Mutational analysis of a minibinder against the C-methylase UbiE

Target, the ubiquinone/menaquinone biosynthesis C-methylase UbiE from Bacillales: MTCIDLSGEMVRHCKEKGLNASVMDFYQLEFPDYSFDAVYALNCLLHVPKQELGQVLAEIRRVLKPNGLFYMGVYGGRDSEGIWENDVCEPKRFFSFYTDSAIQEAVKPYFKLDSYRIVPLQQDELHFQSLILIP

Starting minibinder, 89 residues: QKQYKIKISKNVKINVMASPFNGLYISFAARGNELYIYVYGDFELESMEEEEEVTPSGRPVIVNEMVFRSKDGSKEIRQEIAVFSKKSQ

Co-folded model of the target and the binder:
Amino acid sequence: MTCIDLSGEMVRHCKEKGLNASVMDFYQLEFPDYSFDAVYALNCLLHVPKQELGQVLAEIRRVLKPNGLFYMGVYGGRDSEGIWENDVCEPKRFFSFYTDSAIQEAVKPYFKLDSYRIVPLQQDELHFQSLILIP
Amino acid sequence: QKQYKIKISKNVKINVMASPFNGLYISFAARGNELYIYVYGDFELESMEEEEEVTPSGRPVIVNEMVFRSKDGSKEIRQEIAVFSKKSQ
């Protein structure tokens, strides 16, 4: 399911699935094509269900200028999706975690991957996935 | 509540909520040519190192490597952000 309706009922429905409001804004950005030199999404797109990430990426690509830069930073390193039991927030939130190969394949239809880096976390199975993307 | 800033291009869309990960809360605000980074919760920024780079496609960027330390010292979280250099080619 996608949360692209801006109605209050659709926003509430998406919140019941654990999506926050700023993540929902990425599904339908209220800006013209080619509006921005850069978009930075840090620690937010891991809350997008995997089936819906492509729609979000297409919107980000649309608002970027042809010579623009999209920076995406998320935690990952394993393949899972759902309510994350180790989340520090209550109620616990929905997370999508990608393996390193899976996140690179997920962005490829929408962007050229210009740089991919891993930033290890001390004593954690997850790591930070740092992506520089160009349209 | 500490704030940090880095230089950015002035036509930027930023979308970061305070989205805790292991107790690290980070918030961003863009004003003019600066990106303000606010860190709160159980962590503080221990170090931020800047490195100028040119990506494989020729993009001038500044990479900010960040180390966050929990206030009791027991946990460390690392991440980065890369931004356009203010001067484009």

All structures and outcomes described here were computed with a structural model, and although plausible they remain untested by experiment.

In the starting complex, binder strand 2 paired through its backbone with the target strand bearing Ala38 and Tyr40. Binder strand 7 lay across target Tyr40, Leu69, Tyr71, Phe128 and Ile132, while strand 5 and the following loop met target Asp114 and Arg117. The loop after binder strand 2 reached target Tyr75 and Trp84. Each mutant was made from, and compared with, the best design at that point, termed the template.

1. I14V/F84L raised predicted affinity and became the template. In strand 2, binder Val14 lay against target Tyr40, as isoleucine had. In strand 7, binder Leu84 kept the backbone hydrogen bond to target Tyr40 and the packing against Leu69, but gave up Ala38. The smaller hydrophobic side chains may have allowed the accompanying repositioning of the binder, although neither mutation was tested alone.

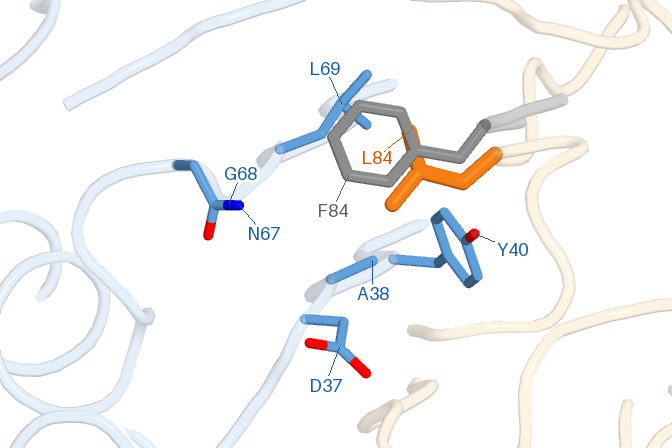
F84L near target Ala38, Tyr40 and Leu69, with the old side chain in gray, the new one in orange and target residues in blue. The close-ups each come from a single predicted structure, whose polar contacts are dashed; the discussion ignores those that don't recur across predictions.

2. T55V/R59M left predicted affinity about the same, and the template was kept. Binder Val55, in strand 5, touched target Asp114 but lacked the hydroxyl with which threonine had bonded to it. Binder Met59, in strand 6, rested on target Leu69, whereas arginine had contacted Asn67, Ile134 and the Gly68 backbone. New packing in a shifted pose may have offset the lost hydrogen bonds.

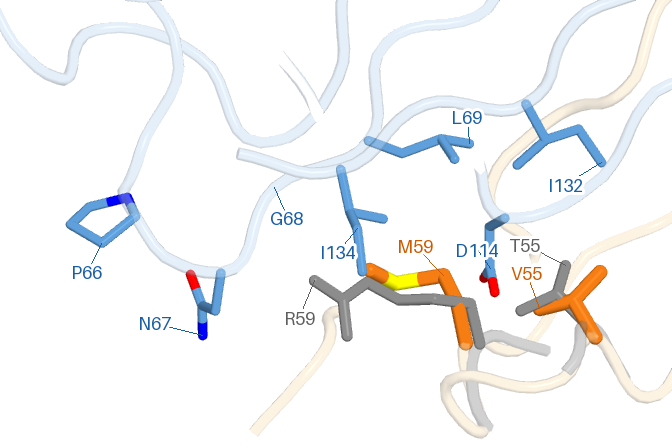
T55V and R59M with target Asn67, Gly68, Leu69 and Asp114.

3. V14I/F21E was less likely to bind, by the model, and was dropped. Binder Phe21 had nestled among target Tyr75, Trp84, Leu121 and Leu126, but glutamate in this loop only grazed Trp84, Val88 and Leu126. A carboxylate probably suited this aromatic and aliphatic patch poorly. The restored binder Ile14 still met target Tyr40, though the reversion may also have contributed.

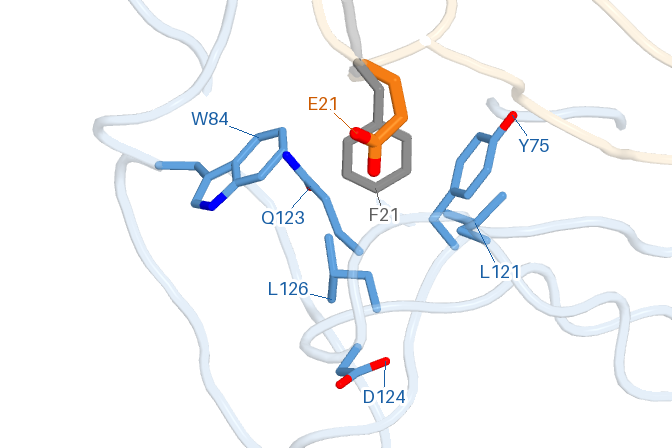
F21E beside target Tyr75, Trp84, Leu121 and Leu126.

4. With M17I/Q79L, predicted affinity fell sharply, and the template stood. The mutant could not be placed reliably on the target. In the template, binder Met17 in strand 2 had paired with the backbone of target Leu42 and touched Cys44 and His47. Binder Gln79 in strand 7 had hydrogen-bonded to target Asn43 and Tyr75. A leucine side chain cannot form such bonds, and isoleucine lacks the reach of methionine, so either change could have been responsible.

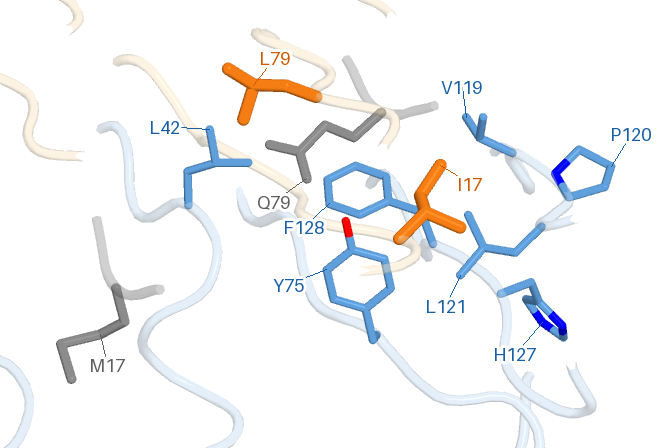
M17I and Q79L laid onto the template's pose, near target Leu42, Tyr75 and Phe128.

5. V14I/M17A/A29S was far less likely to bind, by the model, and was discarded. No dependable complex emerged. Binder position 14 had faced target Tyr40, and binder Ala29 in strand 3 had lacked a consistent partner. Truncating binder Met17 removed the side chain that had met target Cys44 and His47, a plausible cause that could not be separated from the other mutations.

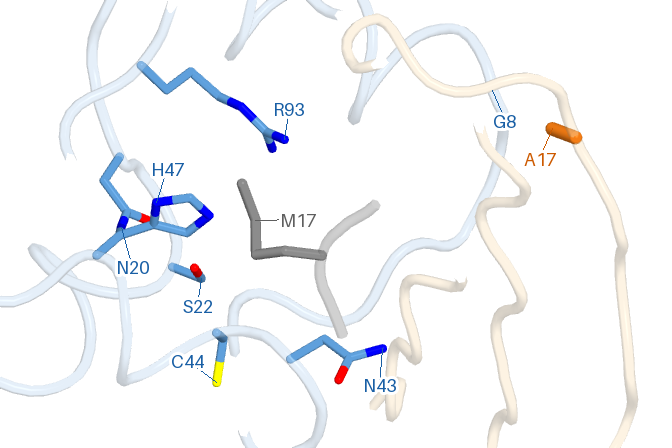
M17A superimposed on the template's pose, with target Asn43, Cys44 and His47.

6. S19V/Y25V/A82W lowered predicted affinity and was not retained. In strand 7, binder Trp82 kept alanine's contacts with target Tyr71 and Ile132, added Ser115 and Arg117, and hydrogen-bonded to Ser130. Binder Val19, in strand 2, met target Asn43 and Tyr75, where serine had only brushed Arg93. Binder position 25, in strand 3, stayed out of the interface. The added contacts did not explain the decline, although binder Thr55 lost target Ile132, suggesting crowding by the indole.

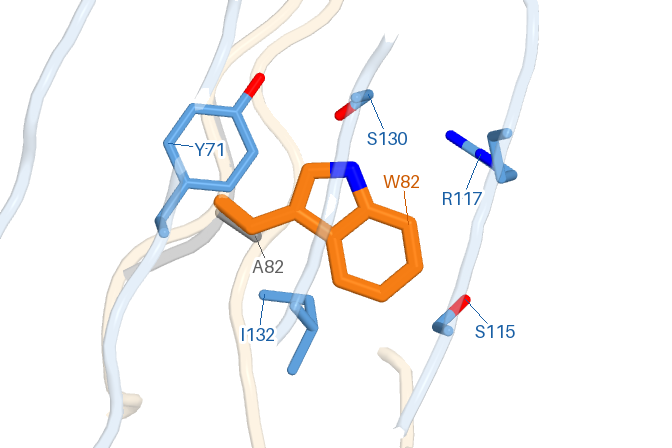
A82W among target Tyr71, Ser115, Arg117, Ser130 and Ile132.

7. A29F/I77V made no appreciable difference to predicted affinity, so the template remained. The binder moved, and its Phe29 reached target Leu19, where alanine had made no lasting contact. Binder position 77, in strand 7, only skimmed target Tyr75 and Leu121 with either side chain. Both positions appeared peripheral.

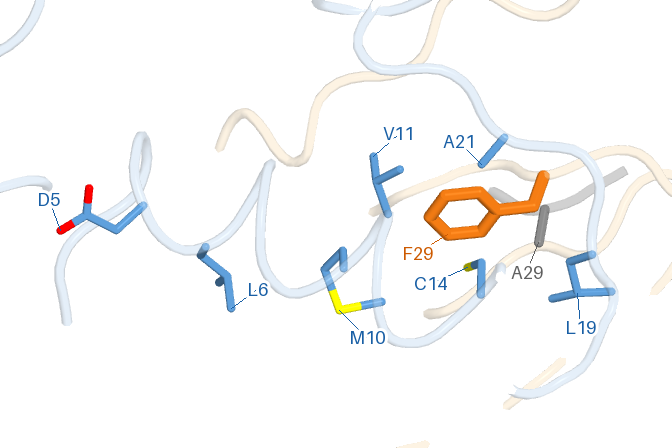
A29F near target Met10, Cys14 and Leu19.

8. Predicted affinity fell with R59N/A82L, which was set aside. Binder Asn59 hydrogen-bonded to target Asp114 in place of arginine's contacts with Asn67, Gly68 and Ile134. Binder Leu82 retained target Tyr71 and Ile132 and added Arg117, but the pose changed and binder Thr55 again lost target Ile132. The parallel with mutant 6 suggested limited room at position 82, though losing the arginine may also have mattered.

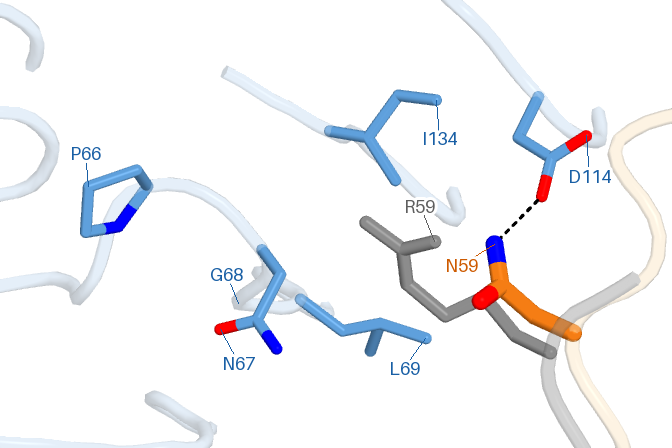
R59N with target Asn67, Gly68, Asp114 and Ile134.

9. V12N/Q89E was about as likely to bind as the template, by the model, and was not adopted. In the loop before strand 2, binder Asn12 lay against target Asp37, whereas valine had touched Ala38 and Tyr40. The strand pairing slid, with binder Lys13 gaining backbone bonding to target Asp37 and losing it to Tyr40, apparently an even exchange. The binder's terminal residue 89 had no stable contact in either form.

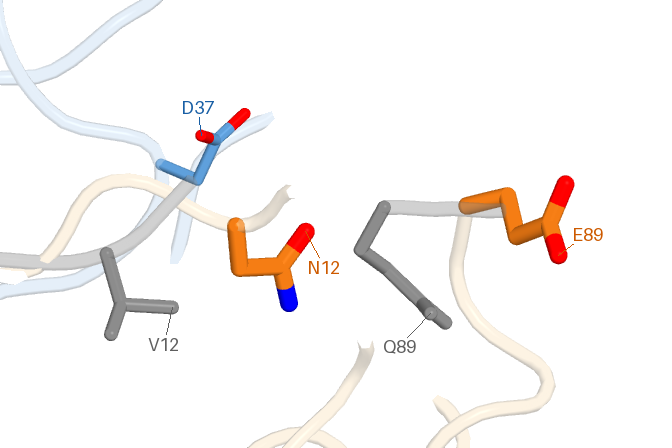
V12N and Q89E with target Asp37, the old binder laid onto the new pose.

10. V14L/Y25N held predicted affinity roughly level and did not replace the template. In an altered pose, binder Leu14 made only glancing contact with target Phe36 and Tyr40, where valine had sat against Tyr40. Binder Asn25, like tyrosine, had no regular partner. Close packing at position 14 therefore seemed dispensable.

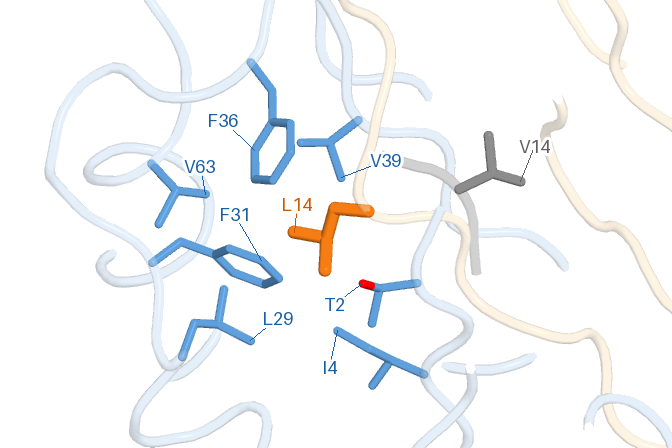
V14L near target Ile4, Phe36 and Val39, with the old binder overlaid on the new pose.

11. P20L/S57E/E80D reduced predicted affinity and was rejected. Binder Pro20 had rested against target Tyr75, Trp84 and Phe95, and leucine left these rings for Cys89 and a backbone hydrogen bond to Arg93. In another loop, binder Glu57 lost serine's side-chain bond to target Asp114 but formed a salt bridge with Lys112. In strand 7, binder Asp80 kept glutamate's bonds to target Tyr71, Arg117 and Ser130, but no longer packed against Val119 or Ser130. The binder also shifted, and the lost packing may have outweighed the new polar contacts.

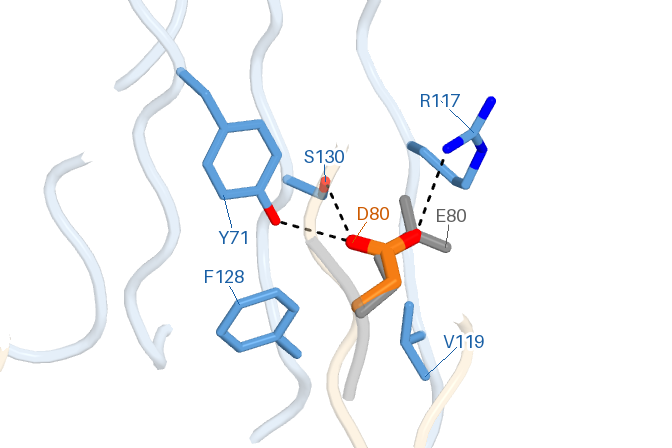
E80D among target Tyr71, Arg117, Val119 and Ser130.

12. V12K/K13P/M17T made binding less likely, by the model, and the template was unchanged. Binder Lys13 had paired with the backbone of target Ala38 and Tyr40 and lain along Leu29, Phe31, Phe36 and Val39. Proline, which has no amide hydrogen to donate, kept none of this, and binder Asn15 also lost its pairing with target Tyr40. Binder Lys12 only brushed target Phe36 and Ala38, as binder Thr17 did target Asp5 and Cys44. Together the mutations probably loosened strand 2 from the target.

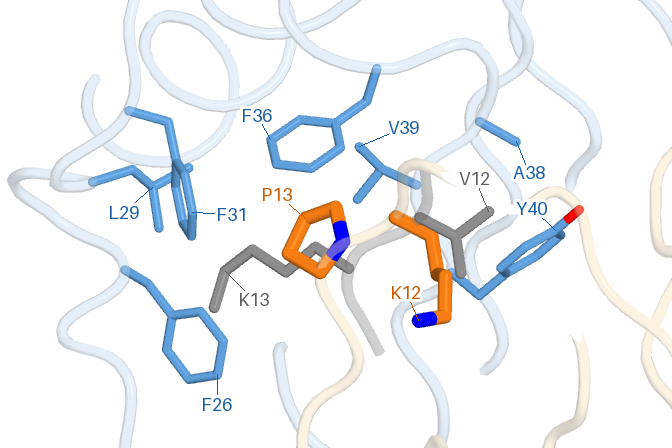
V12K and K13P beside target Phe31, Phe36, Ala38 and Tyr40.

13. Predicted affinity was essentially unmoved by K13Q/V16I, and neither mutation was kept. Binder Gln13 retained only target Phe36, and binder Ile16 sat loosely near target Cys3, Tyr40 and Leu42, where valine had packed against Leu42. Compensation may have come from a new hydrogen bond between binder Ser19 and target Arg93, and from the binder's own Tyr40 meeting target His13.

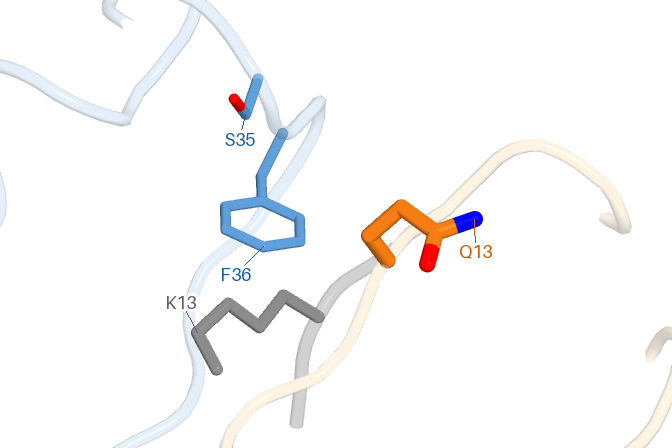
K13Q with target Ser35 and Phe36, the old binder placed onto the new pose.

14. With N15A/Y25E/A29E, predicted affinity rose, and this mutant became the template. In strand 2, binder Asn15 had touched target Phe26 and paired with Tyr40 and Leu42. Alanine instead paired with target Ala38 and Tyr40 and nestled against Leu6 and Phe36, marking a change of strand register. A methyl group plausibly suited these nonpolar neighbours better than an amide. However, similar sliding near target Asp37 had brought no gain in mutants 2, 9 and 11. Binder Glu25 and Glu29 made no persistent contact, but an indirect contribution could not be excluded.

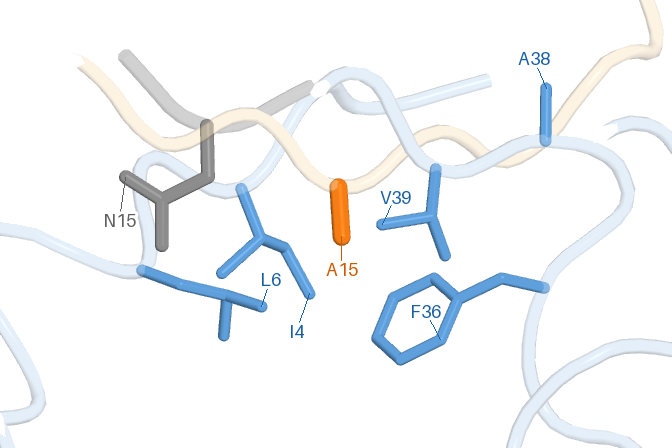
N15A near target Leu6, Phe36 and Ala38, with the old binder superimposed on the new pose.

15. F21L/S57D/E80K caused a steep fall in predicted affinity and was discarded. The model found no trustworthy placement. Binder Glu80 had formed a salt bridge with target Arg117, and binder Ser57 had hydrogen-bonded to target Asp114, so both replacements would have brought like charges together. Binder Leu21 also lacked the ring that had met target Asn43, Tyr75, Trp84 and Phe95. Any of the three could have contributed.

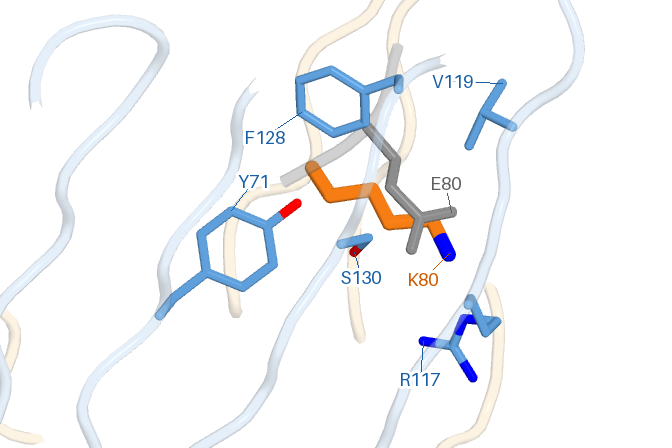
E80K laid onto the template's pose, beside target Tyr71, Arg117 and Ser130.

16. V14T/L35K/V83I was neither more nor less likely to bind, by the model, and the template stayed. Binder Thr14 still touched target Tyr40, but its backbone paired with Thr2 instead of Ile4. Binder Leu35 in strand 4 and Val83 in strand 7 had both packed against target Tyr40, which their replacements scarcely reached. New contacts from binder Arg78 to target Tyr75 and from binder Ile81 to target Leu42 may have made up the difference.

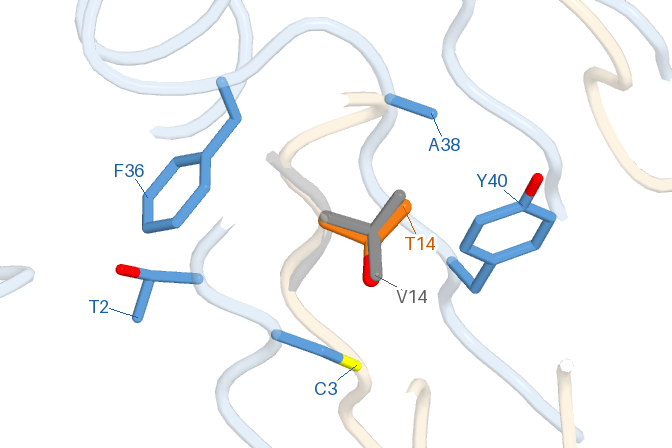
V14T with target Thr2, Cys3 and Tyr40.

17. A18L/L84F left predicted affinity much as it was and was not carried forward. In strand 2, binder Leu18 kept the backbone hydrogen bond to target Ser7 and added packing against Leu42. Binder Phe84 retained target Tyr40 and Leu69 but lost Asp37 and Ala38. The two effects may have cancelled, or both may have been small.

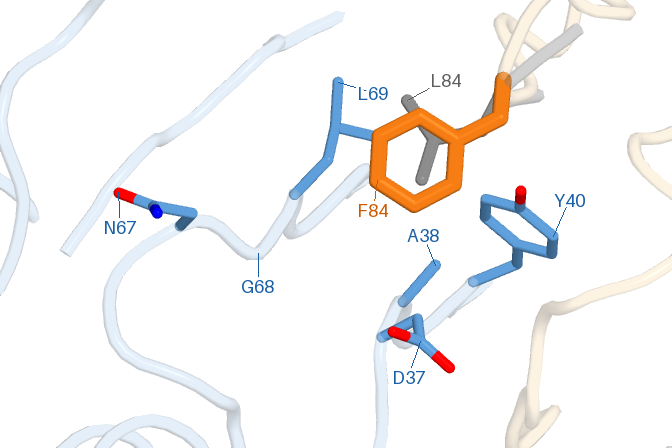
L84F near target Asp37, Ala38, Tyr40 and Leu69.

The best design overall was mutant 14, which carried I14V/N15A/Y25E/A29E/F84L relative to the start. Its predicted affinity was far higher than that of the starting design, and its interface was modelled with confidence.

Final sequence: QKQYKIKISKNVKVAVMASPFNGLEISFEARGNELYIYVYGDFELESMEEEEEVTPSGRPVIVNEMVFRSKDGSKEIRQEIAVLSKKSQ

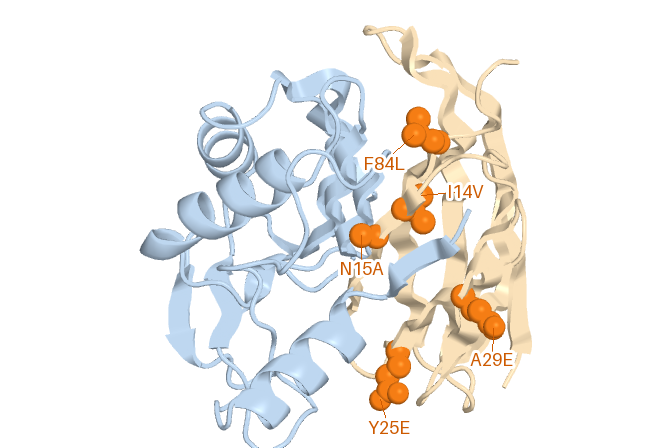
The whole final complex, with the target in pale blue, the binder in pale orange and side chains that differ from the start as orange spheres.

Taken together, the predictions favored a binder whose strand 2 paired with target Asp37 to Leu42 on one side and Ile4 to Leu6 on the other. Because mutations always came in groups, the preferences at single positions remained inferences. Along this binder strand, the favored pattern was a residue with a free backbone amide at 13, a modest side chain such as valine at 14 and alanine at 15. At 17 it was a long, flexible methionine, which in the final complex reached target Leu6, Phe26, Ala41, Cys44 and Ile60. In the adjoining loop, the model favored binder Pro20 and an aromatic Phe21, the latter facing target Tyr75, Trp84 and Phe95.

On binder strand 7, the predictions favored a hydrogen-bonding Gln79 toward target Asn43 and Tyr75, a long acidic Glu80 toward target Arg117, a small Ala82 against target Tyr71 and Ile132, and a hydrophobic residue at 84 against target Leu69. A neutral hydrogen-bond donor, binder Ser57, suited target Asp114, while binder positions 25 and 29 accepted negative charge. The binder changes to avoid, each seen only in mutants of lower predicted affinity, were proline at 13, replacement of Met17 or Phe21, an acid at 57, leucine at 20 or 79, a shortened or positive side chain at 80, and bulk at 82.